# Computed substitutions in a 78-residue minibinder against a bacterial nucleoside diphosphate kinase regulator

The target is a nucleoside diphosphate kinase regulator from Bacteria; the sequence used may be one domain of it.

Target sequence: MKTDTRTIYVTESDKAKLEDLFDYVSNVWKRDQRYLDALRQELERAEVVAAADIPPDVITMNSQVRVRDLDSGDITVYTLVFPRDADFSRNRISILAPIGTALLGSRVRDIIEWKVPAGTRRLKVESVLYQPEAAEQESNSSGAHHRRSIYQAA

Starting binder sequence, the first baseline: MTRREFKRELKYLKKAIKEDPELAKFFYDNGYPDVDDMERAFESDDEISEEEFEELAAQLGLMLFALYEFLEQRRRRQ

Co-folded model of the target and the binder:
């Protein structure tokens, strides 16, 4: 779902993998491509940056995030993954699922929304518990106690 | 997808969900639309607009792909 034209930060590796995913889905599933076309357009506008330059509060592929459902108040922790890594028993959700597409590129404090026939679902992004890019920076740092991978807004 | 194809595929998906609680939980947990809500929207008193239909059709298409991936994942684990 796209309600905003915000810039998505992505590594070159993840962009290539997402492009490969979209090509795969288009070839295997020759149905209405409208949804995939929207995702492709968003990805085409993405800023490709080195992992060190991705802000730590941005949701990227394989990030683990805590969200709050604004209607129920329920808190859920999701891990945003590529479809073949999805595991419904572990809240490893595919980038192609509605929650997954809404999460990519969002930041802490954002309210993500998507339409369903019964109305609009709304989640607030409360924290990024793990971001692979931030975790990678620890291995490159000379400081052992550098804050990394967890970002939470009040 | 045509409106006729949409009706056929939605019926298929509804049956699959009804017969498979694991699949039902998967769709719910991942934020997919409720198939009964989709059916009600499609079958409203007035014919839905082409834009509204295209949104429903795109959602159904994604759900059918997700069903394929779900079944493949489960098959590989057995």
């Amino acid at each position: 779902m796209k309600t905003d034209t915000r810039t998505i930060y992505v590594t070159e590796s993840d962009k290539a993998k997402l492009e490969d995913l979209f090509d795969y889905v288009s070839n295997v599933w020759k149905r209405d491509q409208r949804y995939l076309d929207a995702l492709r357009q968003e990805l085409e506008r993405a800023e490709v940056v080195a992992a060190a330059d991705i802000p730590p509060d941005v949701i990227t592929m394989n990030s683990q995030v805590r969200v709050r459902d604004l209607d129920s108040g329920d808190i859920t922790v999701y891990t945003l993954v590529f479809p073949r890594d999805a595991d419904f028993s572990r809240n490893r959700i595919s980038i192609l699922a509605p929650i997954g597409t809404a999460l990519l590129g969002s930041r802490v404090r954002d309210i993500i929304e998507w339409k369903v026939p019964a109305g609009t679902r709304r989640l607030k992004v409360e924290s990024v518990l793990y971001q692979p890019e931030a975790a990678e920076q620890e291995s490159n740092s000379s400081g052992a106690h550098h804050r990394r991978s967890i970002y939470q807004a009040a | 997808m045509t409106r006729r194809e949409f009706k056929r595929e939605l019926k298929y998906l509804k049956k699959a969900i009804k017969e498979d609680p694991e699949l039902a939980k998967f769709f719910y947990d991942n934020g997919y639309p409720d198939v009964d809500d989709m059916e009600r929207a499609f079958e409203s008193d007035d014919e839905i607009s082409e834009e509204e239909f295209e949104e429903l059709a795109a959602q159904l298409g994604l759900m059918l792909f997700a069903l394929y991936e779900f079944l493949e994942q489960r098959r590989r684990r057995q």

Every structure and every binding effect described here is predicted rather than measured, and could be wrong.

## p.Leu62Ile with p.Phe65Leu

Both substitutions fall in helix 4 of the binder. In the baseline, Leu62 rests against the target's Tyr35, while Phe65 reaches the target's Val25, Trp29 and Leu96. Binding of this binder to the target, given p.Leu62Ile and p.Phe65Leu, is predicted to drop, and the baseline is unchanged. Ile62 still meets Tyr35, but Leu65 keeps only Trp29. The binder's Glu22 also loses Phe88, although Gln73 now reaches that residue and Arg77 forms a salt bridge with the target's Asp87. The smaller, non-aromatic side chain at 65 probably fills the pocket less well, though the pair does not isolate its effect.

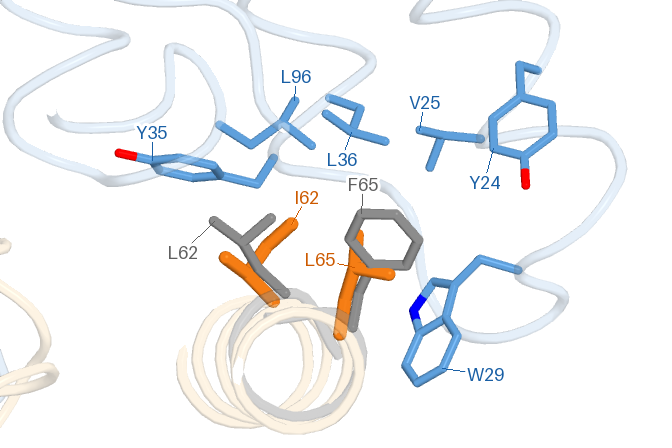
Close-up of p.Leu62Ile and p.Phe65Leu, with the old side chains in gray, the new ones in orange and target residues including Val25, Trp29, Tyr35 and Leu96 in blue. Throughout, dashed lines are the polar contacts of just the one model drawn; the text follows the consensus of the predictions, so the two can differ.

## p.Met38Phe with p.Leu56Ile

Met38, in helix 3 of the binder, sits against the target's Pro117, and Leu56, in helix 4, only grazes the same proline. It is the p.Met38Phe and p.Leu56Ile variant whose binding to the target is assessed here, and that binding is predicted to be weaker than that of the baseline, which stands. Phe38 keeps Pro117, whereas Ile56 has no lasting contact. The binder's Asn30 loses Ala97, yet Glu55 gains Lys115 and Glu69 gains Tyr24, including a hydrogen bond. These contacts do not clearly explain the loss.

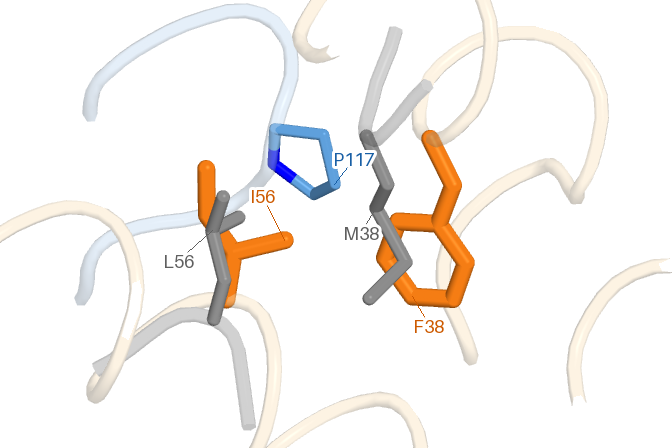
Close-up of p.Met38Phe and p.Leu56Ile beside the target's Pro117.

## p.Tyr32Phe with p.Phe65Leu

Tyr32 lies in the loop after helix 2 of the binder and covers the target's Ala97 and Pro98. Phe65 again starts from its place against Val25, Trp29 and Leu96. Against the target, the p.Tyr32Phe and p.Phe65Leu variant is predicted to perform worse than the baseline, which is retained. The model does not place this mutant reliably, so its new contacts cannot be read. Losing the aromatic ring at 65 is a plausible contributor, but the removal of the Tyr32 hydroxyl cannot be separated from it.

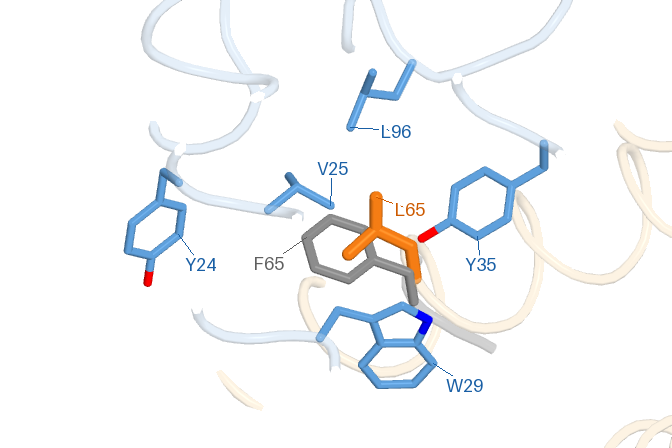
Close-up of p.Phe65Leu near the target's Val25, Trp29, Tyr35 and Leu96.

## p.Phe65Ala

This mutant changes Phe65 alone, replacing the large ring that touches the target's Val25, Trp29 and Leu96 with a methyl group. Variant p.Phe65Ala is predicted to behave as a compromised binder, and Phe65 stays in the baseline. Ala65 retains contact with Trp29 only. With no second substitution present, the loss can be assigned to this position: the small side chain probably gives up too much apolar contact.

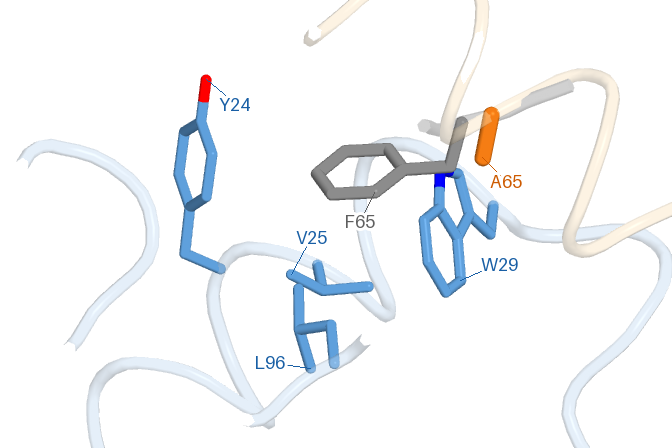
Close-up of p.Phe65Ala near the target's Val25, Trp29 and Leu96.

## p.Met1Ala with p.Glu9Arg

Met1, at the start of the binder, only just reaches the target's Arg31. Glu9, in helix 1, forms a salt bridge with that same arginine, so p.Glu9Arg reverses the charge there. With p.Met1Ala and p.Glu9Arg, the binder is predicted to rank alongside the baseline, which is kept. Ala1 has no lasting target contact, and Arg9 comes only marginally within reach of the target's Asp32. Gln73 of the binder gains Phe88. The nearby negative charge of Asp32 may partly offset the lost salt bridge, which does not appear essential here.

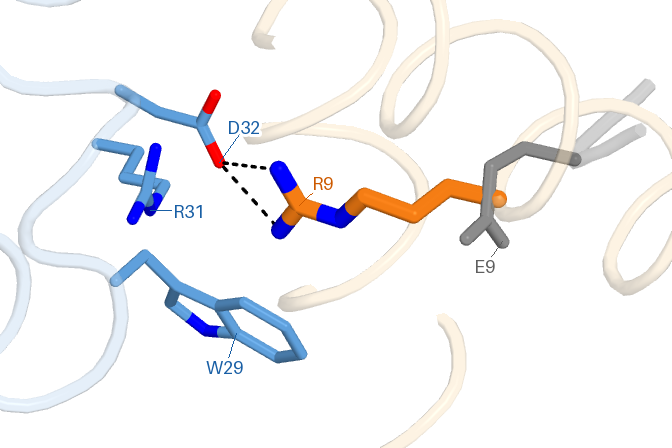
Close-up of p.Glu9Arg near the target's Trp29, Arg31 and Asp32.

## p.Asn30Ile with p.Gly31Leu

These neighbors sit where helix 2 of the binder gives way to a loop. Asn30 lies against the target's Ile93 and Ala97; Gly31 makes a backbone hydrogen bond to Trp114. Binding of this binder to the target, given p.Asn30Ile and p.Gly31Leu, is predicted to drop sharply, so neither substitution is carried forward. No dependable pose emerges from which to read replacement contacts. Two bulkier side chains may be hard to fit at this close approach, but the pair does not show which one does the damage.

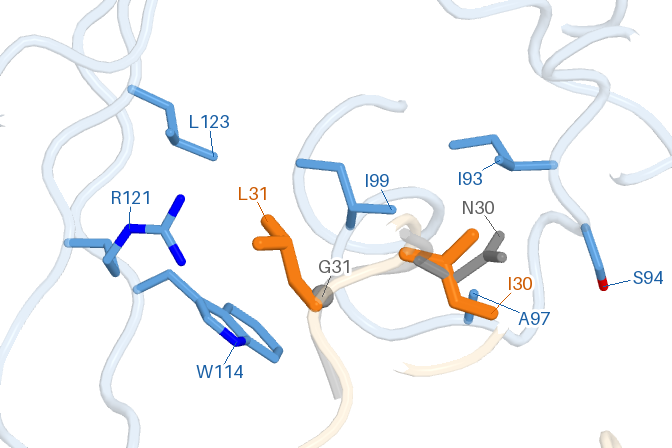
Close-up of p.Asn30Ile and p.Gly31Leu near the target's Ile93, Ala97, Ile99 and Trp114.

## p.Asn30Val with p.Leu64Gly

Asn30 begins with the same contacts to Ile93 and Ala97. Leu64, in helix 4 of the binder, rests on the target's Trp29. It is the p.Asn30Val and p.Leu64Gly variant whose binding to the target is assessed here, and that binding is predicted to be weaker than that of the baseline, which remains in place. The interface is again too uncertain to list new contacts. Glycine has no side chain to offer Trp29, which may contribute to the loss; the effect of valine at 30 remains unresolved.

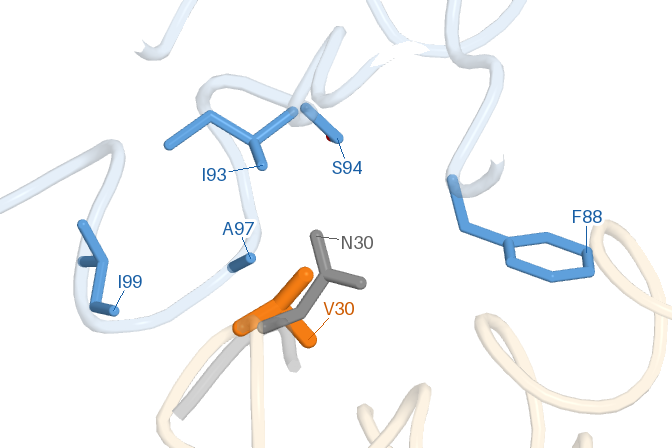
Close-up of p.Asn30Val near the target's Phe88, Ile93, Ala97 and Ile99.

## p.Ala58Arg with p.Leu62Phe

Both residues are in helix 4 of the binder. Ala58 lightly touches the target's Asp32, and Leu62 lies against Tyr35. Against the target, the p.Ala58Arg and p.Leu62Phe variant is predicted to perform on par with the baseline, which is not replaced. Arg58 now rests on Tyr35, as does Phe62. An aromatic side chain is compatible with this tyrosine, but the added bulk brings no predicted gain.

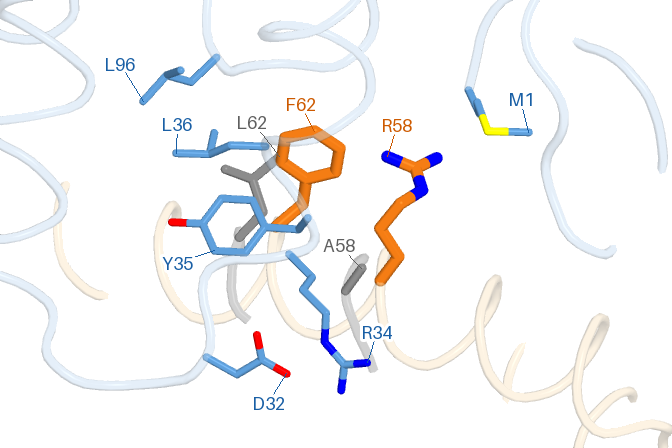
Close-up of p.Ala58Arg and p.Leu62Phe near the target's Asp32, Arg34, Tyr35 and Leu96.

## p.Met1Glu with p.Tyr32Lys

Met1 makes slight contact with the target's Arg31, while Tyr32 covers Ala97 and Pro98. The substitutions introduce a negative charge at the first position and a positive one at the second. Variant p.Met1Glu and p.Tyr32Lys is predicted to behave as a severely compromised binder, leaving the baseline as it was. Its own pose is not reliable. A charged lysine is probably a poor replacement for an aromatic ring against alanine and proline, although p.Met1Glu was changed at the same time.

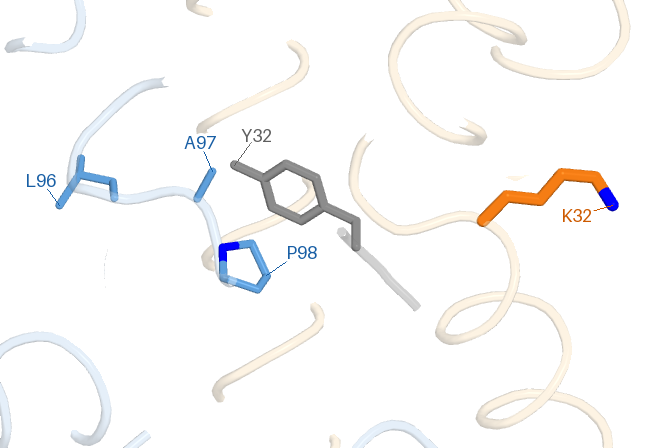
Close-up of p.Tyr32Lys, laid onto the earlier design's pose, near the target's Leu96, Ala97 and Pro98.

## p.Gln59Tyr

Gln59 is in helix 4 of the binder, where its side chain hydrogen-bonds to the backbone of the target's Lys115. With p.Gln59Tyr, the binder is predicted to rank above the baseline, and Tyr59 is carried forward. The new side chain keeps the hydrogen bond to Lys115 and adds contact with Tyr35 and Val116. Ala58 of the binder also meets Arg34 and Tyr35. Tyrosine probably helps by combining a polar hydroxyl with a broad aromatic face.

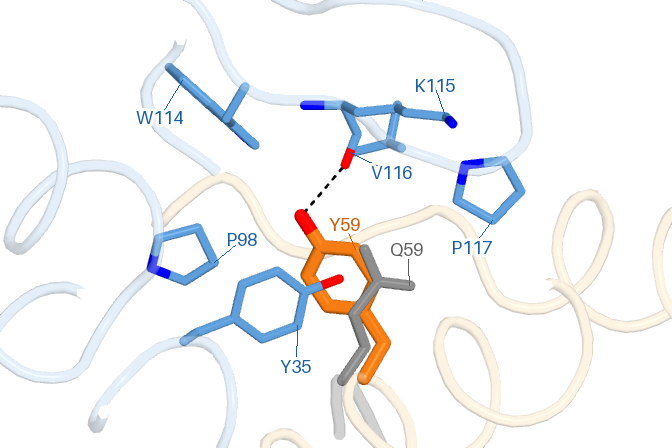
Close-up of p.Gln59Tyr near the target's Tyr35, Lys115, Val116 and Pro117.

## p.Tyr59Phe

This mutant removes only the hydroxyl from the new Tyr59, which touches the target's Tyr35 and Val116 and hydrogen-bonds to the backbone of Lys115. Binding of this binder to the target, given p.Tyr59Phe, is predicted to drop sharply, so the baseline keeps Tyr59. Phe59 still lies against Lys115 and Val116, but the hydrogen bond and the contact with Tyr35 are gone; Ala58 also loses Tyr35. The ring alone is apparently not enough, and the hydroxyl likely matters.

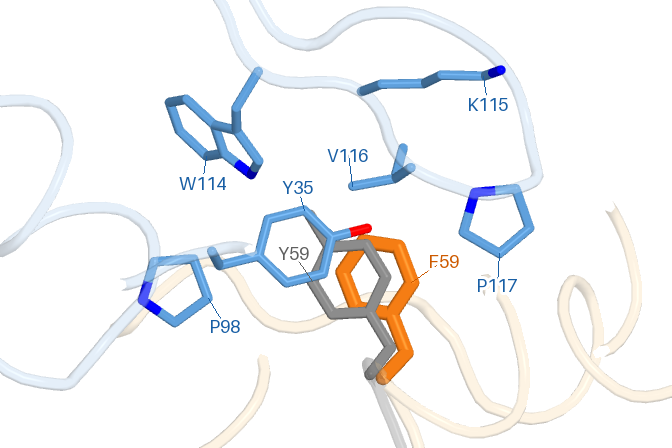
Close-up of p.Tyr59Phe near the target's Tyr35, Lys115, Val116 and Pro117.

## p.Asp29Val with p.Glu69Leu

Asp29, in helix 2 of the binder, makes a backbone hydrogen bond to the target's Tyr78. Glu69, in helix 4, makes marginal contact with Tyr24. It is the p.Asp29Val and p.Glu69Leu variant whose binding to the target is assessed here, and that binding is predicted to be stronger than that of the baseline; both substitutions are carried forward. Val29 now meets Phe88, as does the binder's Lys25, and Leu69 just reaches Leu96. The hydrogen bond to Tyr78 is absent, as are Glu54's salt bridge with Arg34 and Gly61's backbone bond to Trp29. Replacing charge with apolar surface probably suits Phe88, but the gain belongs to the pair.

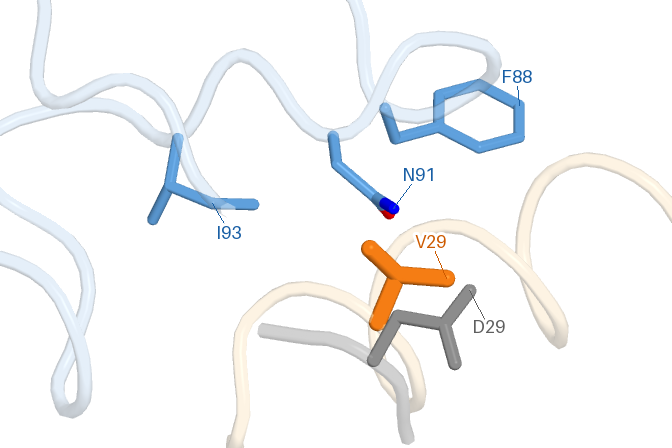
Close-up of p.Asp29Val near the target's Phe88, Asn91 and Ile93.

## p.Asn30Ser

In the current baseline, Asn30 at the end of helix 2 lies against the target's Ile93 and Ala97, and its backbone hydrogen-bonds with that of Ile99. Against the target, the p.Asn30Ser variant is predicted to perform better than the baseline, so Ser30 is carried forward. The backbone pairing with Ile99 remains while the side-chain contacts disappear. Val29 of the binder regains the backbone hydrogen bond to Tyr78. A smaller polar side chain may ease the fit beside these apolar residues.

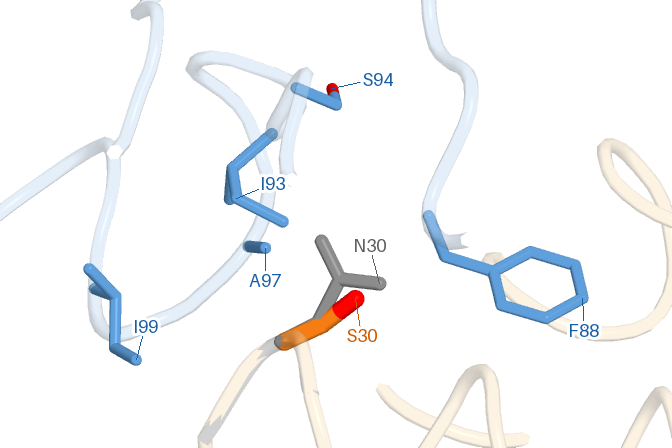
Close-up of p.Asn30Ser near the target's Phe88, Ile93, Ala97 and Ile99.

## p.Tyr32Met

Tyr32, in the loop after helix 2 of the binder, still covers the target's Ala97 and Pro98; here it alone is replaced. Variant p.Tyr32Met is predicted to behave as a severely compromised binder, and Tyr32 stays. Met32 keeps Pro98 but loses Ala97. Elsewhere, Glu9 loses its salt bridge with Arg31, Tyr59 loses Tyr35 and Phe65 loses Val28, while Val29 gains Ile93 and Leu62 gains Pro98. A flexible apolar chain probably cannot replace the aromatic ring and its hydroxyl.

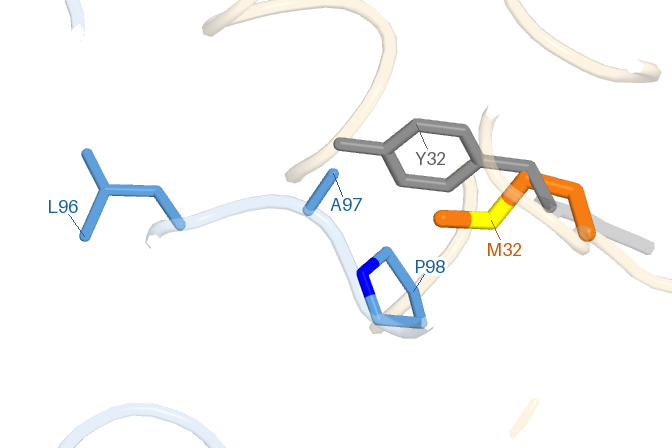
Close-up of p.Tyr32Met near the target's Leu96, Ala97 and Pro98.

## p.Ala57Ser

Ala57 is in helix 4 of the binder and has no lasting contact with the target. With p.Ala57Ser, the binder is predicted to rank alongside the baseline, which is kept unchanged. Ser57 makes no lasting contact either. A small change away from the target would be expected to have little direct effect.

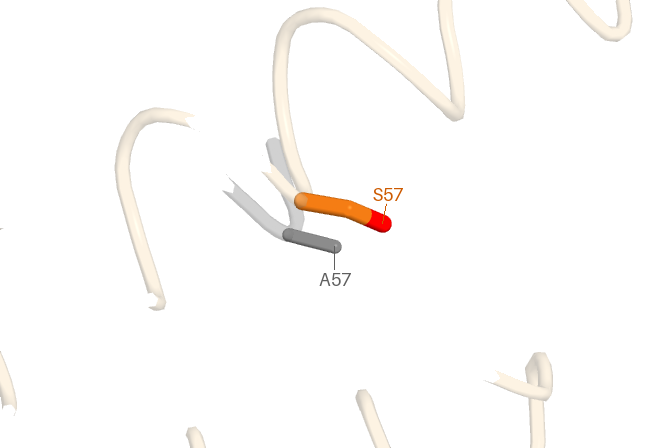
Close-up of p.Ala57Ser, with no target residue close enough to be drawn.

## p.Glu55Ile

Glu55, in helix 4 of the binder, lies at the edge of the target's Arg34 and Tyr35, with only slight contact to each. Binding of this binder to the target, given p.Glu55Ile, is predicted to drop, and Glu55 remains. Ile55 has no lasting target contact. Gly31's backbone bond to Trp114, Pro33's contact with Val116 and Ala58's contact with Arg34 also disappear. Losing a negative charge near Arg34 may contribute.

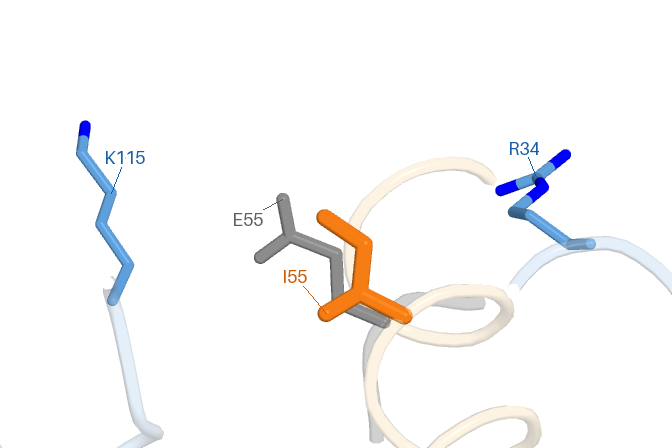
Close-up of p.Glu55Ile near the target's Arg34 and Lys115.

## p.Leu62Phe

Leu62, in helix 4 of the binder, rests on the target's Tyr35, and this mutant enlarges it without any accompanying substitution. It is the p.Leu62Phe variant whose binding to the target is assessed here, and that binding is predicted to be on par with that of the baseline, which keeps Leu62. Phe62 touches Leu36 and Pro98 as well as Tyr35. The larger apolar side chain is tolerated, but its extra contacts do not translate into a predicted gain.

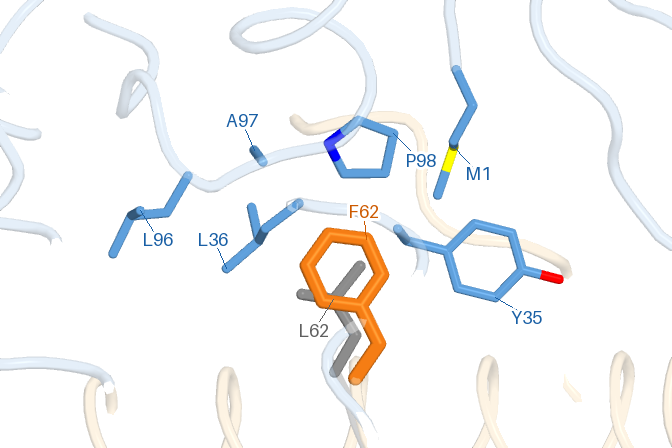
Close-up of p.Leu62Phe near the target's Tyr35, Leu36, Leu96 and Pro98.

## p.Tyr32Leu

The last mutant replaces Tyr32, which covers the target's Ala97 and Pro98, with another non-aromatic residue. Against the target, the p.Tyr32Leu variant is predicted to perform far worse than the baseline, so Tyr32 is retained. Leu32 keeps only Pro98. Leu62 gains that proline, but Ala58 loses Arg34, Tyr59 loses Tyr35 and Phe65 loses Val28. As with methionine, apolar character alone probably does not replace tyrosine.

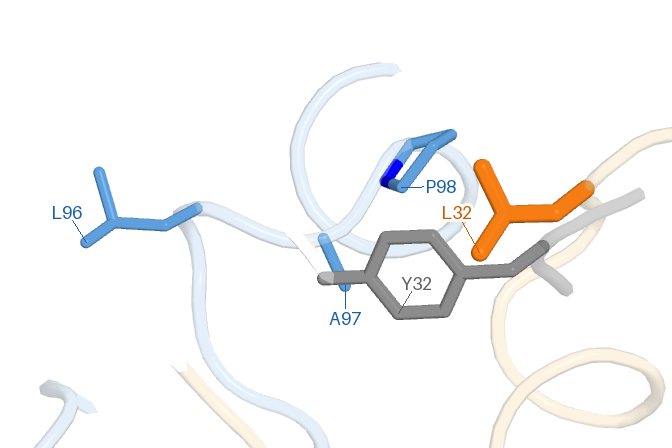
Close-up of p.Tyr32Leu near the target's Leu96, Ala97 and Pro98.

## The final design

The best design carries p.Asp29Val, p.Asn30Ser, p.Gln59Tyr and p.Glu69Leu. It is predicted to bind far better than the starting binder, and its modelled interface is confident.

Final binder sequence: MTRREFKRELKYLKKAIKEDPELAKFFYVSGYPDVDDMERAFESDDEISEEEFEELAAYLGLMLFALYLFLEQRRRRQ

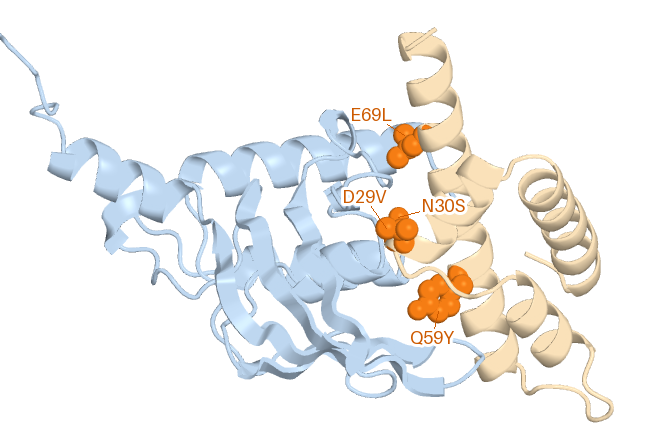
The whole final complex, with the target in pale blue, the binder in pale orange and the side chains that differ from the start shown as orange spheres.

## What this target wants from a binder

The predictions favor tyrosine at binder position 59, where it can lie against the target's Tyr35 and Val116 and hydrogen-bond to the backbone of Lys115. Phenylalanine is a poor substitute there. They also favor tyrosine at 32, over Ala97 and Pro98: leucine and methionine each fail alone, while the phenylalanine and lysine results are clouded by second substitutions.

Position 65 calls for a large aromatic side chain against Val25 and Trp29. Alanine alone weakens predicted binding, and leucine does so in two pairs. Position 62 needs an apolar side chain beside Tyr35, with leucine and phenylalanine equally acceptable.

Near Phe88, apolar valine at 29 is favored, though its benefit is not separated from that of leucine at 69. At 30, small, polar serine is preferred to asparagine; the bulkier isoleucine and valine appear only in losing pairs. Glutamate at 55 is worth keeping near Arg34. The salt bridge from Glu9 to Arg31 seems less critical, since reversing its charge, together with a change at Met1, leaves predicted binding level.

Above all, the predictions advise against giving up the aromatic rings at 32 and 65 or the hydroxyl at 59, and against assuming that more contacts mean stronger binding.